# Reading a nanobody interface with thymidylate kinase

Target, thymidylate kinase from *Fervidobacterium nodosum*: MFVSFEGIDGCGKSTQVNLLVNYLEEKGIPYIKVREPGGTHLGEKIRELLITQEMCARSELLLFLASRAQLVESVIKPALKNGKIVIADRFAHSSVAYQGCGRELGPETVKILNDFATDKTYPDIVFYIDVPVNVAMERMKNQHKDRIEKEGKEFWESIRNCYLKMAKENENFVIIDGTRTIEEIHREIVKVFNAYL

Starting nanobody: EVQLVESGGRLVRTGGSLRLSCAASGSTYDISVMGWFRQAPGKEREVVALIRILYKGIWHADFVKGRFTISRDNAKNTVYLQMNSLKPEDTAVYYCAAYDEELEYTYWGQGTQVTVSS

Here is the predicted structure of the unmutated complex.
């Protein structure tokens, strides 16, 4: 089973990934956690290029896709064949949201390129942790009394709207209300996960 | 630990230009968003511009659109704010900020003073 977690910056997805990992460890269920860009020897070199080099938006996307293709072939597919749960903290749908919509490369173009790069290997479940942008911003605001709730919202509103559209169009998306408590969110994730297992 | 060092703030005349720099150092691997904020005396700090390190998303506040441009030199791990057509209303201390993807921690620079004279 292949599971991914998606959401805007500040949605709390990493907390929920760690809670699911802890659940699997307690049950003795074999798993791997993967990361992008990276997760292979080649992928880690690609991540370094993405961070350190100037490049156009299309080059950036193609490097993400190259890292993803290697991760799928060398890590994800073998782990699935060996009966391991694969957990991705972000995957192909992050490129649709951040690069397709956010960088205006076109979400449909990015979807087509993902089909190629992943060899149509996608998560069985996408946990989309949905938060209103103002809720995500409260974490930044509370630390230093910042005023980003109005001006910064447009940066993430485009990405959130793109995720919401993907969730409507794709049956493997599970929309999780990220405004609930950490424990309530985790219980819902485990309930959905176990129904699929 | 992440350290942010701003530079470039000074006195300029109305209509002038200025470029601010913010050099990031330390444990920067997990930083996902950087940006510029400003605070005028007696006012709350407000966001000016944001840039995402991966995916390269850029955002500017409406009150600076067409005048200010955020950019990043990836090799130097440095974020810039190019400020054109400066107005007296732009007078403030400008702060650099860095955030992780979950917005769990925030790093701030010391600030750099920009003063725009009439």

The site includes the target's D9 to S14 segment, its basic residues R35, R47 and R90, and a more hydrophobic surface around its F64, Y98, M140 and F155. The nanobody meets it with CDR1, CDR2, CDR3 and part of the framework.

Residues belong to the binder unless marked as the target's, and numbering runs sequentially along each chain, without an antibody scheme. All structures and outcomes here are computed predictions, not measurements.

## 1. S32K and E102L

Q: S32 in CDR1 has no steady partner. E102 in CDR3 hydrogen-bonds to target G12, K13 and S14 and forms a salt bridge with that lysine. Do S32K and E102L make the binder less sticky?

A: Yes, far less sticky in the prediction, with no reliable pose. Leucine cannot make glutamate's polar bonds, which may explain the loss, though S32K could share the blame.

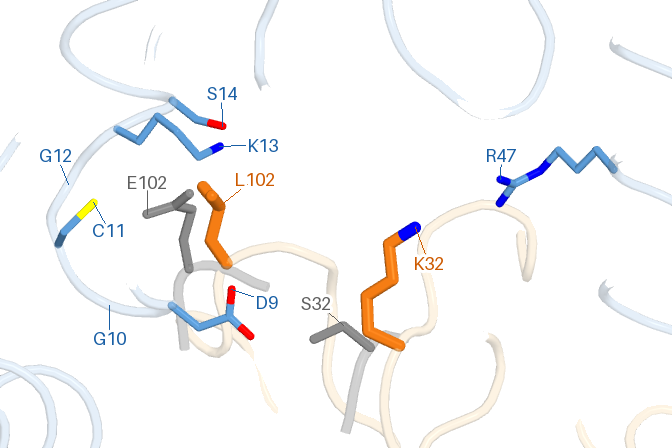
E102L and S32K near target D9, G12, K13, S14 and R47, with old side chains gray, new ones orange and target residues blue. The close-ups each come from a single predicted structure, whose polar contacts are dashed; the text goes by what most predictions agree on, which may be fewer bonds.

## 2. W59K and L103Q

Q: W59 in CDR2 rests against target E151, G152 and F155, and L103 in CDR3 against target D9, G10 and M140. With W59K and L103Q, is binding increased, decreased or unchanged?

A: Predicted binding is greatly decreased, and the binder's placement becomes uncertain. Both mutations swap a hydrophobic side chain for a polar one, so lost packing at either position is a plausible cause.

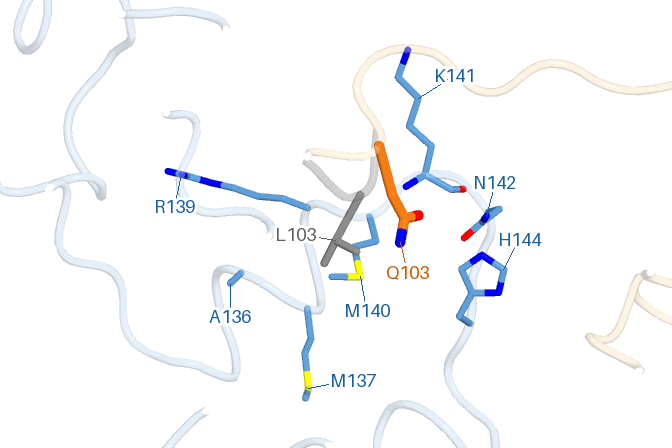
L103Q beside target M137, M140, K141 and N142.

## 3. R52L and E102L

Q: R52 in CDR2 forms a salt bridge with target D9 and touches target Y98 and F155, while E102 pairs with target K13. How would you rate R52L with E102L?

A: Harmful to predicted binding, with no dependable pose. Removing charges that complement the target probably hurts, but neither mutation is tested alone.

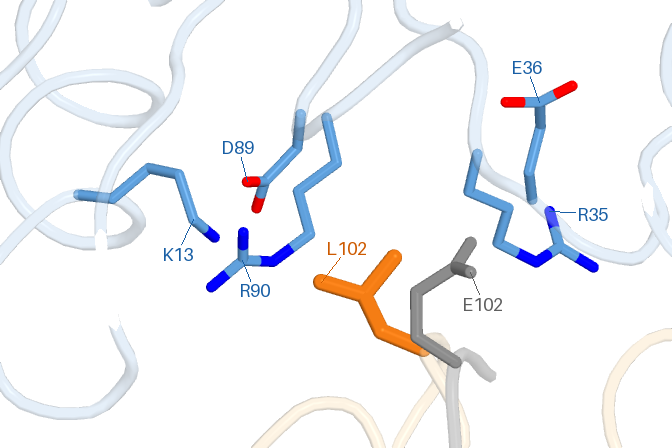
E102L near target K13, R35, D89 and R90, with the old binder laid onto the new pose.

## 4. Y29R

Q: Y29 in CDR1 hydrogen-bonds to target R35, E44 and R47 and lies against both arginines. Does Y29R make the binder less sticky?

A: Probably so, though the prediction leaves some doubt and the pose is unresolved. The target's arginines may repel the added positive charge. The starting design remains the best so far.

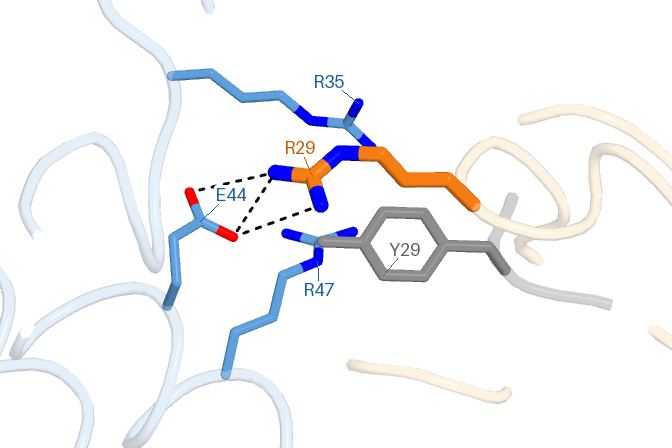
Y29R among target R35, E44 and R47.

## 5. Y99F

Q: Y99 in CDR3 leans on target M140. Does Y99F increase binding, decrease it or leave it unchanged?

A: Predicted binding increases, and the mutation is kept. F99 still touches target M140. Only the hydroxyl is gone, which suggests that this spot prefers a wholly nonpolar ring.

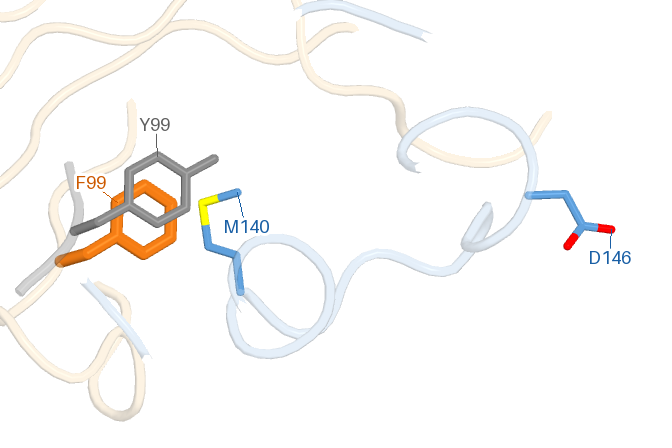
Y99F with target M140 and D146.

## 6. F99R

Q: F99 now supplies the ring against target M140. How does F99R rate as a modification?

A: Very harmful in the prediction, with no trustworthy pose, so F99 stays. The order of phenylalanine, then tyrosine, then arginine fits a position that penalizes polarity, presumably because polar groups must give up water there.

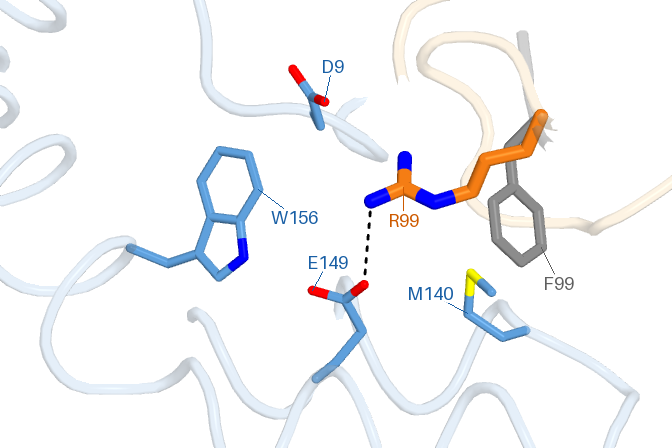
F99R near target D9, M140, E149 and W156.

## 7. K56R and G57L

Q: In CDR2, K56 pairs with target E60, touches target R103 and hydrogen-bonds to the backbone of target L50. G57 only grazes target F155. Is the variant with K56R and G57L less sticky?

A: No, it is predicted to be far stickier, and both mutations carry forward. R56 keeps the salt bridge and hydrogen bond, while also reaching target M55 and the backbone of target Q53. L57 nestles against target Y98, G102, R103 and F155. Arginine's extra hydrogen-bond donors and leucine's added surface could both contribute.

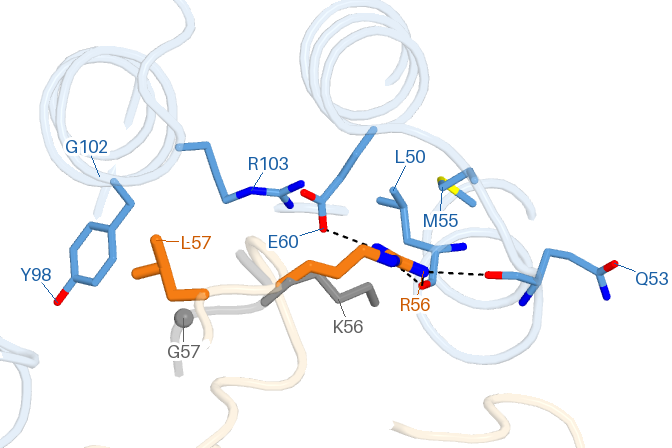
K56R and G57L with target L50, Q53, M55, E60, Y98 and R103.

## 8. L50I and L103A

Q: The binder's L50, in CDR2, contacts target F155 and W156. L103 contacts target D9, G10, M137 and W156. How would you classify the effect of L50I with L103A?

A: Predicted binding is about unchanged, and neither is kept. I50 retains target F155, while A103 touches target M140 and bonds through its backbone to target N142. Leucine seems dispensable at both positions, unless the effects cancel.

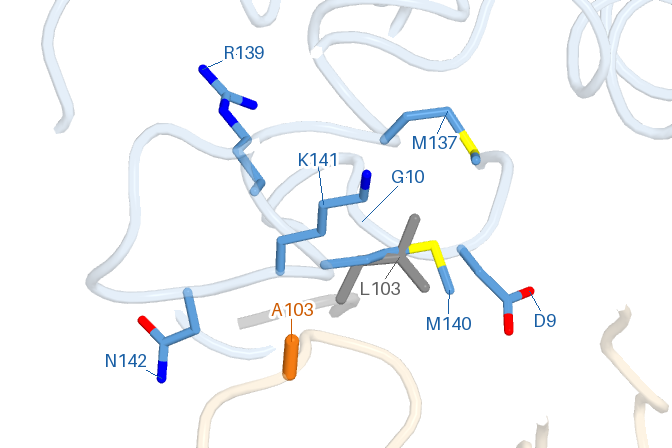
L103A near target D9, G10, M137, M140 and N142.

## 9. L54F

Q: L54 in CDR2 sits against target P37 and F64. Is L54F beneficial, harmful or neutral?

A: Neutral, by the prediction, so leucine stays. F54 keeps those partners and adds target R47 and I51. There seems to be room for a ring, but a wider footprint need not make a better design.

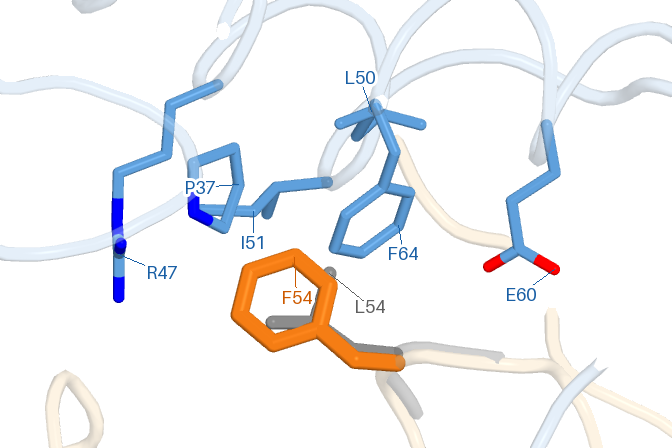
L54F among target P37, R47, I51 and F64.

## 10. Y105K

Q: Y105 in CDR3 makes no lasting contact with the target. Does Y105K leave the binder less sticky?

A: No, it is modelled as stickier and becomes the best design so far. K105 has no lasting contact either. Elsewhere, Y29 gains hydrogen bonds with target E44 and R47 and loses its bond to target R35. The local contacts do not explain the gain.

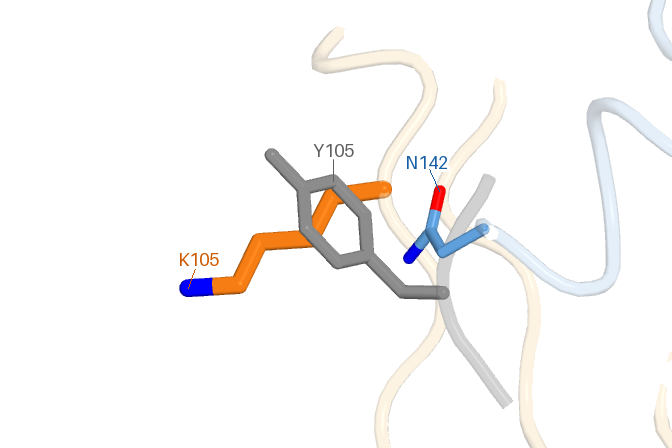
Y105K with target N142.

## 11. I58T and K105Y

Q: I58 in CDR2 just brushes target F155, and K105 has no steady partner. With I58T and K105Y, does binding rise, fall or hold?

A: It is predicted to fall sharply. T58 still brushes target F155, Y105 skims target K141, and Y29 switches its hydrogen bond from target E44 back to target R35. Undoing Y105K probably accounts for part of the loss, and threonine may add to it.

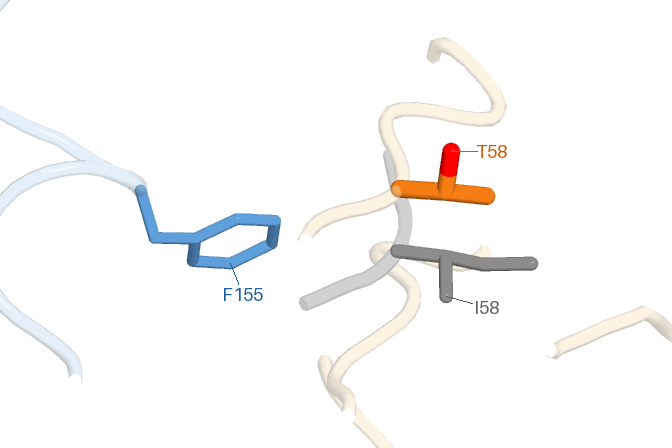
I58T beside target F155.

## 12. L57G

Q: L57 lies against target G102, R103 and F155. How would you rate the reversal L57G?

A: Harmful to modelled binding. G57 makes only glancing contact with target R103 and F155. Because R56 is still present, this variant shows that the leucine contributes in its own right, probably by filling space that glycine leaves empty.

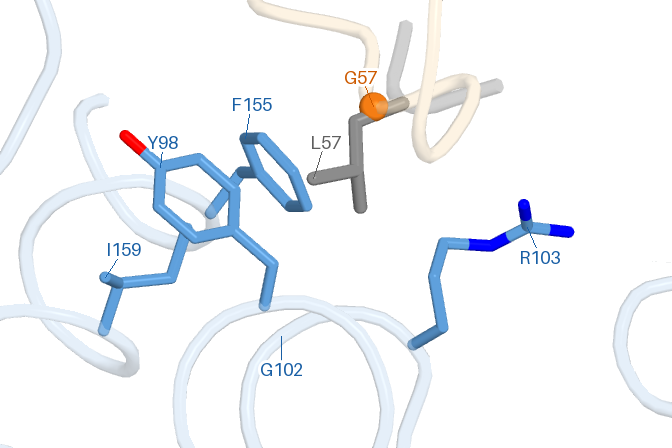
L57G with target Y98, G102, R103, F155 and I159.

## 13. V33Y and L54W

Q: V33 in CDR1 touches target D9, and L54 touches target P37, L50 and F64. Do V33Y and L54W make the binder less sticky?

A: Yes, much less, according to the prediction. Y33 meets target M140 and W156, and W54 adds target R47 and I51, but R56 loses its bond to the backbone of target L50. One or both large rings may push neighbouring contacts out of place.

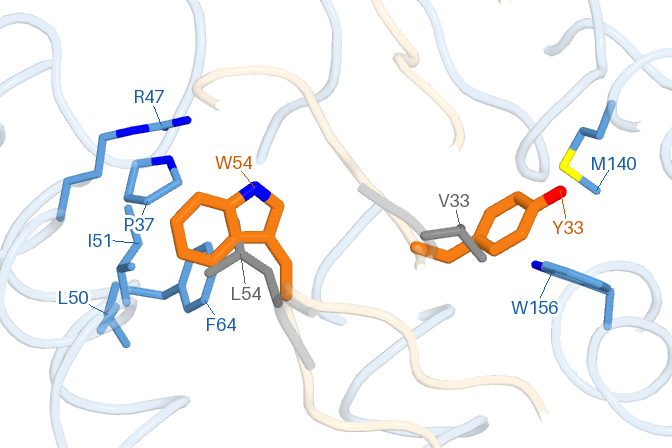
L54W and V33Y with target P37, R47, I51, F64, M140 and W156.

## 14. D30P and R56D

Q: D30 in CDR1 forms a salt bridge with target R35. R56 pairs with target E60 and bonds to the backbone of target L50 and Q53. Do D30P and R56D increase binding, decrease it or neither?

A: Computed binding decreases. P30 has no steady contact, and D56 scarcely reaches target E60 and R103. Either lost salt bridge could matter, as could placing an acid near the target's glutamate.

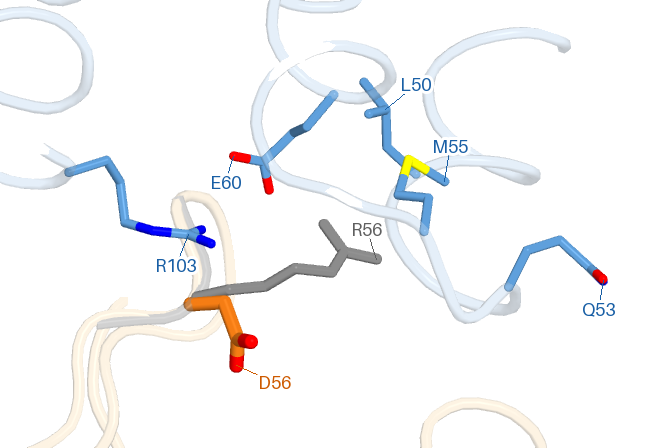
R56D near target L50, Q53, M55, E60 and R103.

## 15. E104L

Q: E104 in CDR3 now hydrogen-bonds to the target backbone from G12 to T15, roughly where E102 starts out, and to the side chain of target T15. How does E104L rate?

A: It is predicted to be harmful. L104 touches only target G10. A row of backbone NH groups is well suited to cradling a carboxylate, so leucine's inability to accept hydrogen bonds is the likely cause.

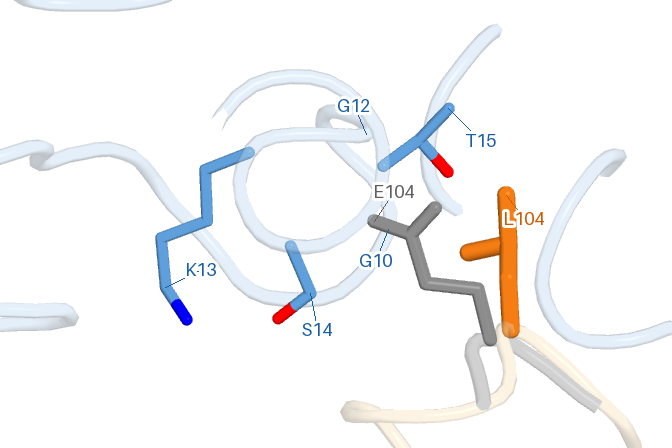
E104L beside target G10, G12, K13, S14 and T15.

## 16. S32Y

Q: In the best design so far, S32 hydrogen-bonds to target D9. Is the S32Y variant less sticky?

A: Yes, it is expected to be less sticky. Y32 bonds to and rests on target R47 instead, and the framework loses contacts with target T52 and Q53. Tyrosine probably holds its hydroxyl too far out to replace serine's.

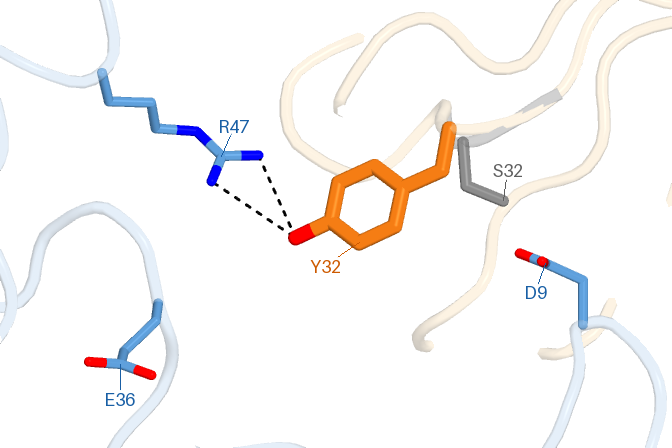
S32Y with target D9, E36 and R47.

## 17. E101H

Q: E101 in CDR3 forms salt bridges with target K13 and R90, but also lies near the like charge of target D9. How would you classify the effect of E101H?

A: Predicted binding is decreased. H101 keeps only the hydrogen bond from its backbone to target S14. The salt bridges apparently outweigh any repulsion from the nearby aspartate.

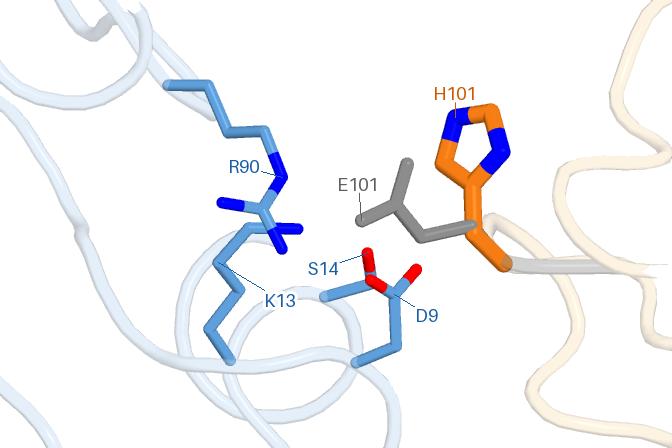
E101H among target D9, K13, S14 and R90.

## 18. I58W

Q: I58 makes only faint contact with target F155. Would you call I58W beneficial, harmful or neutral?

A: Neutral for predicted binding, and it is not kept. W58 touches target F155 just as faintly, and new salt bridges elsewhere bring no clear gain. The extra bulk probably lies outside the interface.

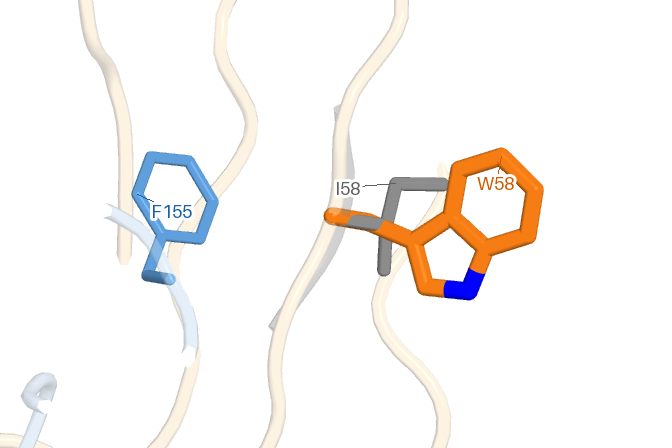
I58W beside target F155.

## 19. S32D

Q: S32 offers a hydrogen bond to target D9. Does S32D make the binder less sticky?

A: Yes, less sticky in the prediction. D32 loses the bond and hardly meets target D9, plausibly because the acids repel. Together with S32Y, this suggests a need for a small, uncharged donor.

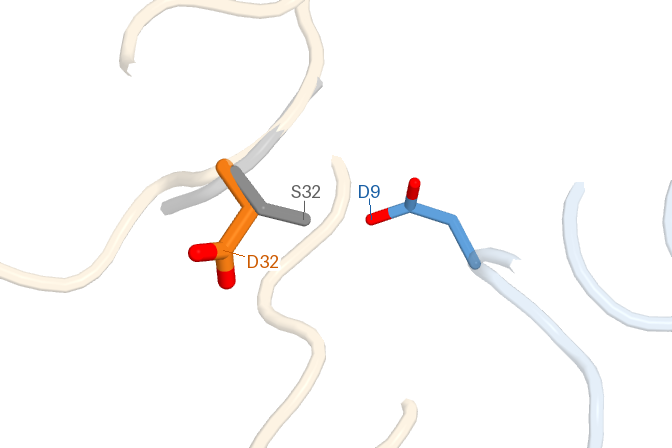
S32D beside target D9.

## What this target wants from a binder

The best design overall carries K56R, G57L, Y99F and Y105K, and is predicted to bind far better than the start, with a confidently modelled interface.

Its sequence: EVQLVESGGRLVRTGGSLRLSCAASGSTYDISVMGWFRQAPGKEREVVALIRILYRLIWHADFVKGRFTISRDNAKNTVYLQMNSLKPEDTAVYYCAAFDEELEKTYWGQGTQVTVSS

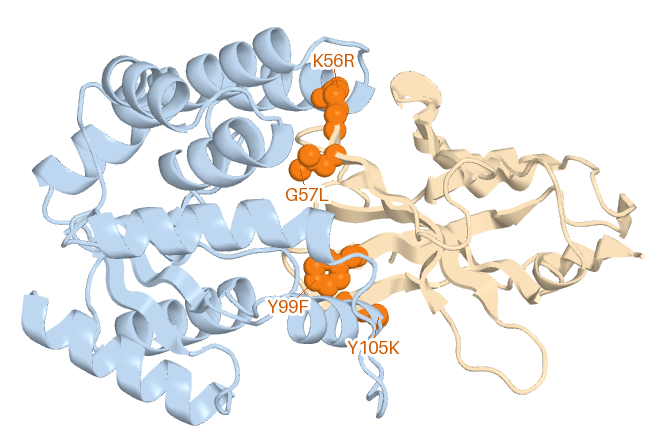
The whole final complex, with the target pale blue, the binder pale orange and side chains that differ from the start as orange spheres.

In CDR3, the predictions favor acids facing the target's basic residues and backbone donors: E101 for target K13 and R90, and E104 for target G12 to T15. E102 ends up paired with target K33 and R35, though it is never tested alone. They also favor a nonpolar ring at 99 against target M140 and, for unclear reasons, lysine over tyrosine at 105.

In CDR2, they favor leucine at 57 against target G102, R103 and F155. Arginines at 52 and 56 complement target D9 and E60, and W59 covers target F155, although the evidence for these comes from paired mutations. In CDR1, they favor a small donor at 32 and probably tyrosine at 29.

The predictions argue against arginine at 99, bulk or negative charge at 32, removing the CDR3 acids, and enlarging 33 and 54 together. Phenylalanine at 54 and tryptophan at 58 are tolerated but bring no predicted gain.